# Designing a nanobody against an oligoadenylate synthase-like protein

The target is 2'-5'-oligoadenylate synthase 1-like isoform X1, from the bony vertebrates (Euteleostomi). The sequence used may represent just one of its domains.

Target sequence: MGVPGVHNCRGSFLIPRCQLRQCGPGASSCHNSSQIRSSLMVAGSTCLLADLKLHLYRKLHLCNDSDEAQLCALALLPYQVDFVKASVSRVKELIRLMMHWFKTSFASTTEENKFRRLPSSYTVELLTIYIWERAEKPLFFSLVQGMRAVLKLLVRYAEIDVVWHRHYHRKFPIFVKVYQKHTRLFILDPVNPTINVCDTCNAWDEVAHVARRSLLKPLFSRVRAEPPWLFTNDW

The binder is a nanobody of 117 residues, numbered sequentially along its chain.

Starting sequence: QVQLVESGGGLVQAGDSLRLSCAASGRTDDIFYMGWFRQAPGKERERVASINRSGNTIDYADSVKGRFTISRDNAKRTLYLQMNTLKPEDTAVYYCAALGPGSRIYWGQGTQVTVSS

The two are predicted to dock like this:
């Protein structure tokens, strides 16, 4: 096996396991800091991202300094983009639809921003992905049905409690520390376990109001929850 | 339309307390944010504190954290600002503000607060 020996820093022999993500318990130890040596050039970014995330999580857990925590958060920002980019094509269409709704629904000027802080675009993207996952990850679905489901969640914003357990190992001290103290309204960033993305927003009452009015528009007048959206019937 | 009327301003000495009130009238059911802003002579109007309808999100300017408390009584349609440990730097006209549908901001006419040393 000439390739495995030469490619140890690239990890080509182990690439399929690293690229499969969410490996079992043994694979989790396989993906830790030791996988950094396996190679960026062939192994793909998935193994590198997991190793870097573990390193940053350990630094965040041990960090006593807000400046160091900010630097770790900055280093994690590209993974936020990657989390959204990993969505399947149909979900990205729904995300674009929800982004259009959000941008056209809320005028924002410098003066209002001193008074009001809207949810970030990232927050809307996360809730859209969450709703799709709650619907059991359909590959094909009606965009109007999906939009309706996201809007109904926004109406019920006070009940939001969203955590991507797959993206955090429950044994990581930083995740346990944050998770034990959380209360609703809560969206734990799937990339940075120290951030509730809801903490900076004071606009949820307005967002819920606009979502409620949007659900009354003709676009939704004959739209009812159908599989896989039946979980919204009680909403 | 929404009308906002402030009261409770006055002249006090450093270290004193004041409580401002803001009575809201008109179509208040669509008011999602209320807040207090202030404008000192020669300066731009700045946010002092804000509160959302449910009361679960409250923001303070750094200069007033720990000294001022904003509260809201939705049944009485009244916004309050309890100002403790007042400093001369707090001297300003204090405005009640509300942000409603369509991102329109409604302002009161203001109440003067003067803190002498």
């Amino acid at each position: 096996m000439g390739v495995p020996g030469v490619h140890n820093c690239r990890g080509s022999f182990l690439i399929p396991r690293c690229q499969l993500r969410q490996c079992g318990p043994g694979a989790s130890s396989c993906h830790n800091s030791s996988q950094i040596r396996s190679s960026l050039m062939v192994a793909g970014s998935t193994c590198l991202l997991a190793d870097l995330k573990l390193h940053l999580y350990r630094k965040l857990h041990l960090c006593n300094d807000s400046d160091e925590a900010q630097l770790c958060a900055l280093a994690l920002l590209p993974y936020q983009v990657d989390f959204v980019k990993a969505s399947v094509s149909r979900v990205k269409e729904l995300i674009r639809l929800m982004m259009h709704w959000f941008k056209t629904s809320f005028a924002s000027t410098t003066e209002e921003n001193k008074f009001r802080r809207l949810p970030s675009s990232y927050t809307v993207e996360l809730l859209t992905i969450y709703i799709w996952e709650r619907a059991e990850k359909p590959l094909f679905f009606s965009l109007v049905q999906g939009m309706r489901a996201v809007l109904k969640l926004l109406v019920r914003y006070a009940e939001i409690d969203v955590v991507w357990h797959r993206h955090y190992h429950r044994k990581f001290p930083i995740f346990v520390k944050v998770y034990q103290k959380h209360t609703r309204l809560f969206i734990l960033d799937p990339v940075n376990p120290t951030i509730n993305v809801c903490d900076t927003c004071n606009a949820w009452d307005e967002v819920a109001h606009v979502a409620r009015r949007s659900l009354l528009k003709p676009l939704f007048s004959r739209v009812r929850a159908e599989p896989p959206w039946l979980f919204t019937n009680d909403w | 339309q929404v009308q906002l009327v402030e009261s409770g301003g006055g002249l006090v000495q450093a270290g004193d307390s004041l409580r401002l009130s803001c009575a809201a009238s008109g179509r208040t059911d669509d008011i999602f944010y209320m807040g207090w802003f202030r404008q000192a002579p020669g300066k731009e109007r700045e946010r002092v504190a804000s509160i959302n309808r449910s009361g679960n999100t409250i923001d303070y300017a750094d200069s007033v954290k720990g000294r001022f408390t904003i509260s809201r009584d939705n049944a009485k349609r009244t916004l309050y600002l309890q100002m403790n440990t007042l400093k001369p730097e707090d001297t300003a006209v204090y405005y009640c503000a509300a942000l409603g549908p369509g991102s329109r901001i409604y302002w009161g006419q203001g109440t003067q607060v003067t803190v002498s040393s």

The site on the target includes a loop running from A107 to R117, a second loop from C201 to A203, the helix that follows from W204, and nearby Y157. All structures and binding outcomes here are computed predictions, not laboratory measurements.

Each design mutates the working design, the best so far, and is compared with it. Mutations always refer to the binder.

## 1. L99Y and S103G

In CDR3, L99 lies against the target's E112, F115 and R116, while S103 touches E112. What happens when the first becomes tyrosine and the second glycine?

Predicted affinity decreases, and the starting design stays. The model cannot place this variant reliably. The tyrosine may be too bulky, or glycine may loosen the loop, but the pair does not separate these possibilities.

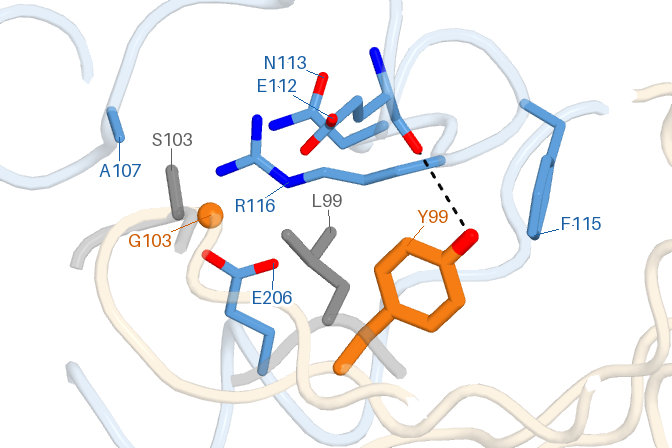
L99Y and S103G near the target's E112, F115 and R116, with old side chains in gray, new ones in orange and target residues in blue. Each close-up shows one of several predicted models, with close polar atoms joined by dashes; the text follows the consensus of the predictions, so the two can differ.

## 2. Y33I

Y33 in CDR1 contacts the target's F115, R116, N202 and A203, and both touches and hydrogen-bonds to E206. How does a smaller, nonpolar isoleucine fare?

The mutation is predicted to strengthen binding, so Y33I enters the working design. Isoleucine keeps all these partners except E206. Elsewhere, the binder's S103 leaves E112, and its R47 moves away from the similarly charged R117. A compact hydrophobic group probably fits between the two target loops well enough to outweigh the lost hydrogen bond.

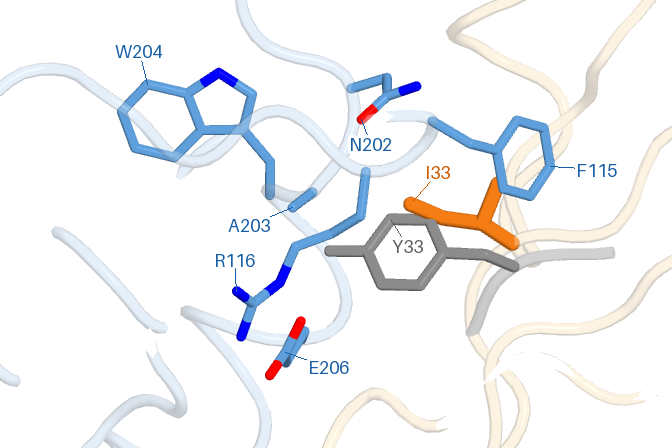
Y33I with the target's F115, R116, N202, A203 and E206.

## 3. F32R and D59Y

F32 in CDR1 rests on the target helix at D205, E206 and H209, and D59 in CDR2 forms a salt bridge with the target's R117. What do arginine at 32 and tyrosine at 59 do?

Predicted affinity decreases sharply, and neither is kept. No dependable binding pose emerges. Arginine might seem suited to the acidic helix, but this design gives up both an aromatic contact and a charge pair, and either loss could matter.

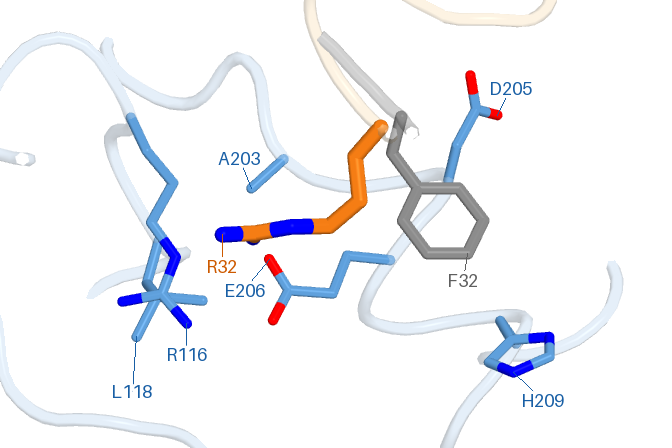
F32R laid onto the earlier design's pose, beside the target's D205, E206 and H209.

## 4. F32H and S54E

F32 covers the target helix, while S54 in CDR2 hydrogen-bonds to the target's Y157 and D205. How does the interface respond to histidine and glutamate in their places?

The calculation strongly disfavors the pair, which is dropped. With the pose uncertain, the cause is a matter of inference: glutamate may be repelled by D205, and histidine offers a smaller, more polar ring than phenylalanine.

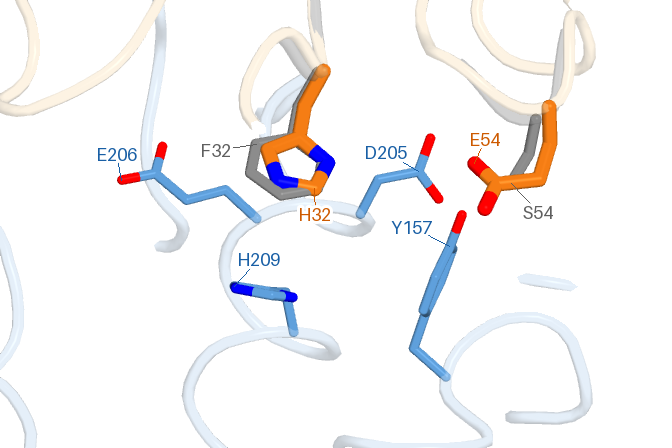
F32H and S54E laid onto the earlier design's pose, with the target's Y157, D205, E206 and H209.

## 5. P101L

P101 in CDR3 has no consistent partner on the target. Does leucine make a difference?

Predicted affinity is essentially unchanged, and the working design retains proline. Leucine only grazes the target's E206, H209 and V210, perhaps too lightly to add much.

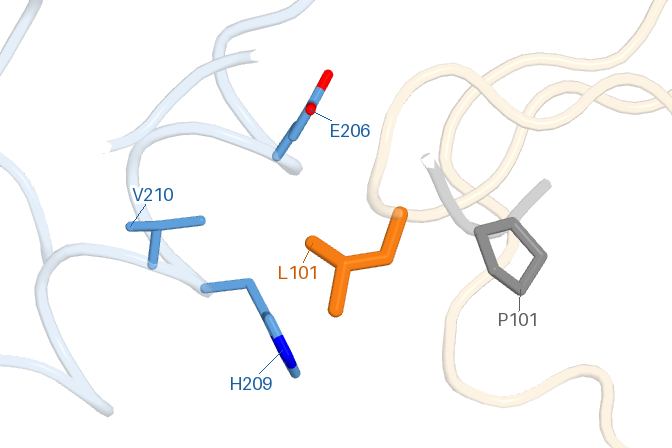
P101L beside the target's E206, H209 and V210.

## 6. N52R

N52 in CDR2 hydrogen-bonds to the target's D205. What if it becomes a positively charged arginine?

This is predicted to weaken binding greatly, so asparagine stays. The model finds no convincing way to seat the variant. Although the charges are complementary, arginine may be too long for this spot or otherwise ill suited to the start of the helix.

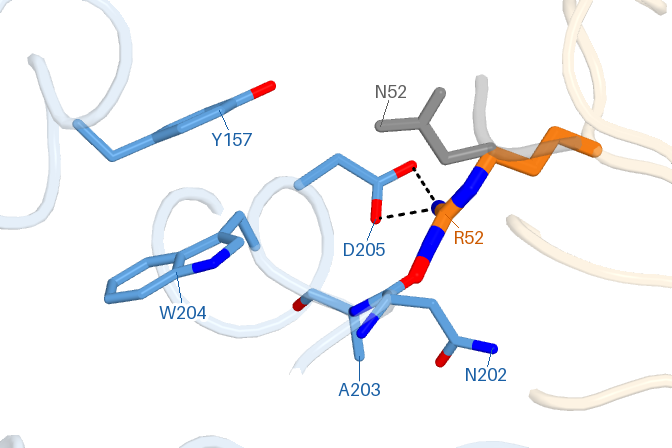
N52R with the target's N202, A203, W204 and D205.

## 7. S50F and L99D

S50 in CDR2 lightly brushes the target's F115 and N202, and L99 now lies against N113, F115 and R116. What follows from phenylalanine at 50 and aspartate at 99?

The pair is disfavored by the calculation and set aside. F50 meets F115, while D99 keeps its contacts with F115 and R116, adding a hydrogen bond to N113 and a salt bridge to R116. However, D99 sits near the acidic E206, and the binder's D59 loses its salt bridge with R117. These costs may exceed the gains, though neither mutation can be singled out.

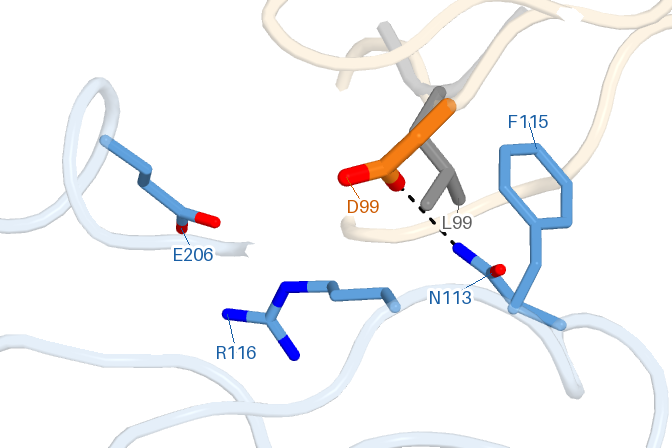
L99D among the target's N113, F115, R116 and E206.

## 8. S103E

S103 now hydrogen-bonds to the target's R116 and, through a backbone interaction, to N113. How does glutamate compare?

Predicted affinity decreases, leaving serine in place. E103 forms a salt bridge with R116, hydrogen-bonds to N113 and touches A107, so the contacts alone do not explain the decline. A larger, charged group may be costly to accommodate here.

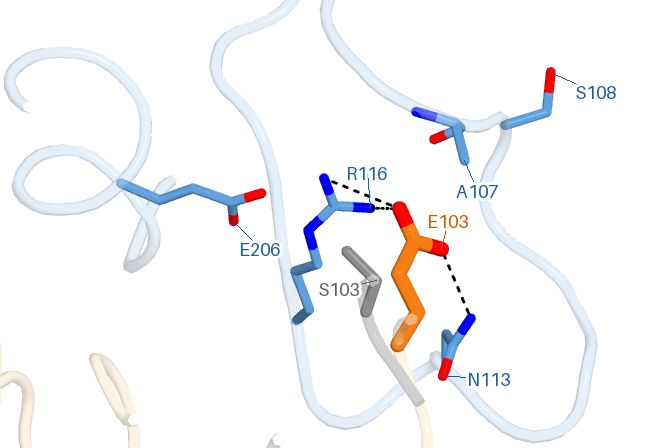
S103E with the target's A107, N113 and R116.

## 9. L99Q

L99 offers a purely nonpolar side chain to the target's N113, F115 and R116. What does the amide of glutamine change?

Binding is predicted to weaken, and the mutation is discarded. Q99 hydrogen-bonds to N113 and stays against F115 and R116. The binder's A97 gains contact with F115, but its S103 loses the hydrogen bond to R116. The new polar contact may not repay the cost of ordering a long, flexible side chain.

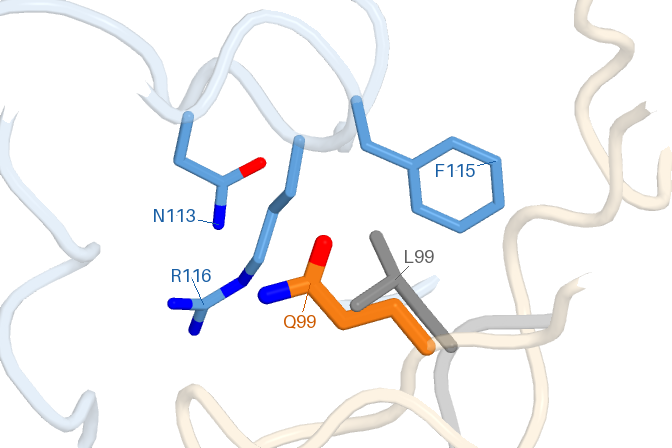
L99Q with the target's N113, F115 and R116.

## 10. L99T

L99 still sits against the target's N113, F115 and R116. What about threonine, which is short, branched and polar?

Predicted affinity increases, and L99T joins Y33I in the working design. The contacts resemble those with glutamine, including the bond to N113, the A97 contact and the lost S103 bond. This time, however, the binder's P101 gains a backbone hydrogen bond to R116. A compact, uncharged side chain may let CDR3 settle more snugly. The gain comes even though the binder's R47 again approaches R117.

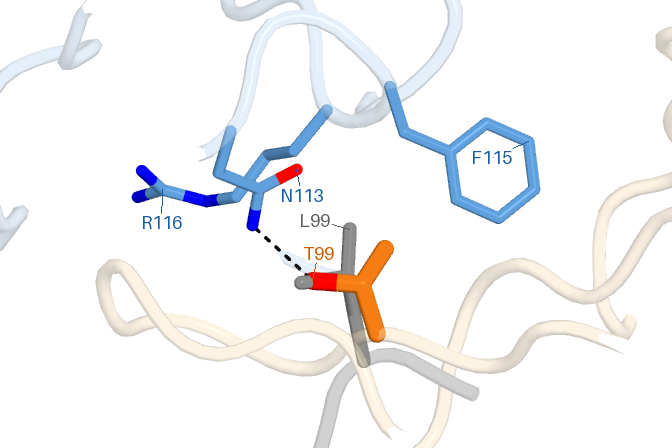
L99T with the target's N113, F115 and R116.

## 11. T57S and S103G

T57 in CDR2 touches the target's N202, and S103 now rests against T110. What is the effect of trimming them to serine and glycine?

The calculation disfavors this design, so both original residues remain. S57 still meets N202, and G103 makes a backbone hydrogen bond to N113. But the binder's P101 and G102 lose their backbone bonds to R116 and N113, respectively. A more flexible CDR3 is a plausible cause, although S103G is never tested alone.

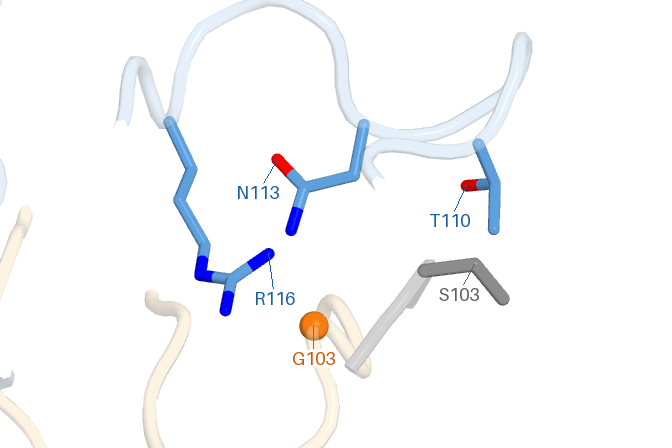
S103G near the target's T110, N113 and R116.

## 12. N52D and P101L

N52 hydrogen-bonds to the target's D205, while P101 now touches E206 and has its backbone bond to R116. How do aspartate and leucine perform together?

The pair is favored by the calculation, and both mutations are carried forward. D52 hydrogen-bonds to the backbone of W204 and D205, and L101 lies on E206 and H209. Elsewhere in the binder, R53 meets D205, G100 takes over the backbone bond to R116, and S103 bonds to the S108 backbone, while G102 loses its bond to N113.

The first turn of a helix exposes backbone NH groups that suit a carboxylate, which may offset repulsion from D205. P101L made little difference earlier, hinting that N52D matters more, but the background has since changed and the credit remains shared.

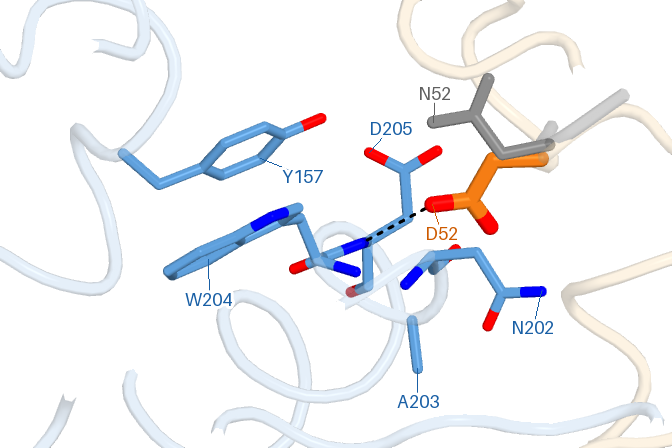
N52D with the target's Y157, N202, W204 and D205.

## 13. D52E

D52 bonds to the target's backbone at W204 and D205. What happens when its acidic side chain is lengthened to glutamate?

Predicted affinity holds about level, and the working design keeps aspartate. E52 preserves the backbone bonds and adds packing against N202, A203 and W204, while the binder's R53 loses its packing on D205. The carboxylate seems to matter more than its exact reach.

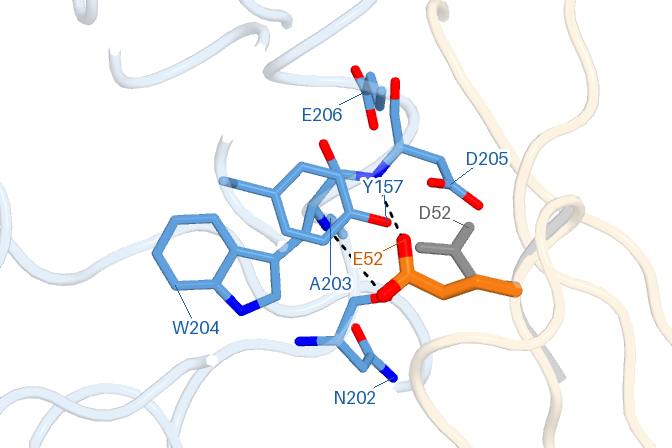
D52E with the target's N202, A203, W204 and D205.

## 14. G35L and T57N

G35 in CDR1 only just reaches the target's F115, and T57 lies against N202. What do leucine and asparagine bring?

A large decrease in affinity is predicted, and the pair is rejected. N57 keeps N202 and adds a hydrogen bond to the target's C201 backbone. L35 contacts F115, but the binder's I33, S50 and A97 all lose their hold on that ring. Leucine probably crowds the space F115 occupies, though a contribution from T57N cannot be excluded.

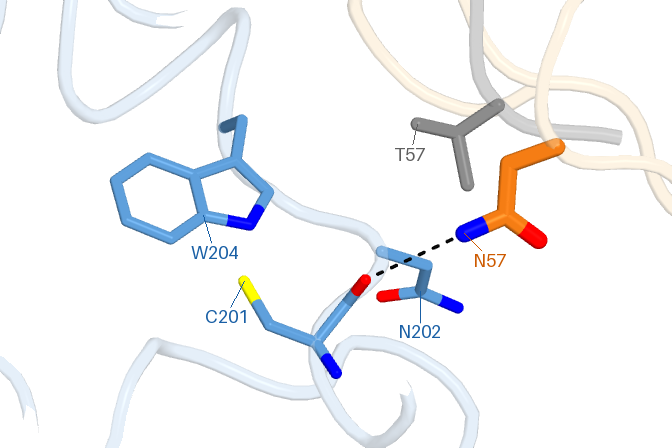
T57N with the target's C201, N202 and W204.

## The final design and what the target wants

The best design carries Y33I, N52D, L99T and P101L. Its predicted binding is much stronger than that of the start, and its interface is modelled with confidence.

Final sequence: QVQLVESGGGLVQAGDSLRLSCAASGRTDDIFIMGWFRQAPGKERERVASIDRSGNTIDYADSVKGRFTISRDNAKRTLYLQMNTLKPEDTAVYYCAATGLGSRIYWGQGTQVTVSS

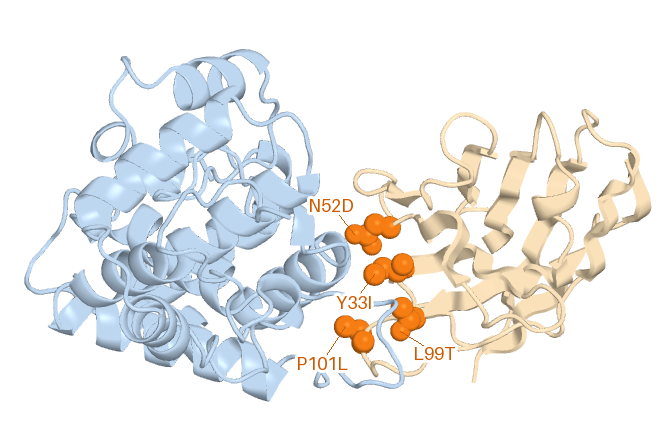
The final complex, with the target in pale blue, the binder in pale orange and the side chains that differ from the start as orange spheres.

Around the target's F115, the predictions favor a snug enclosure formed by the binder's I33, F37, S50, A97 and T99. Position 33 does well with a compact hydrophobic side chain, and 99 with a short, uncharged one that can bond to N113. Designs adding bulk at 35 or 50 are disfavored, though each carries a second mutation.

At the start of the target helix, they favor an acidic residue at binder position 52, and strongly disfavor arginine. The best design also keeps S54 bonded to Y157 and D205, with F32 and L101 lying on the helix at E206 and H209.

Elsewhere, the predictions favor retaining the binder's T57 against N202, D59 paired with R117, and a small polar S103 beside N113 and R116. Avoid choosing a residue only because it opposes a nearby charge or adds a contact: here, the calculation appears to reward side chains that fit while preserving the surrounding interface.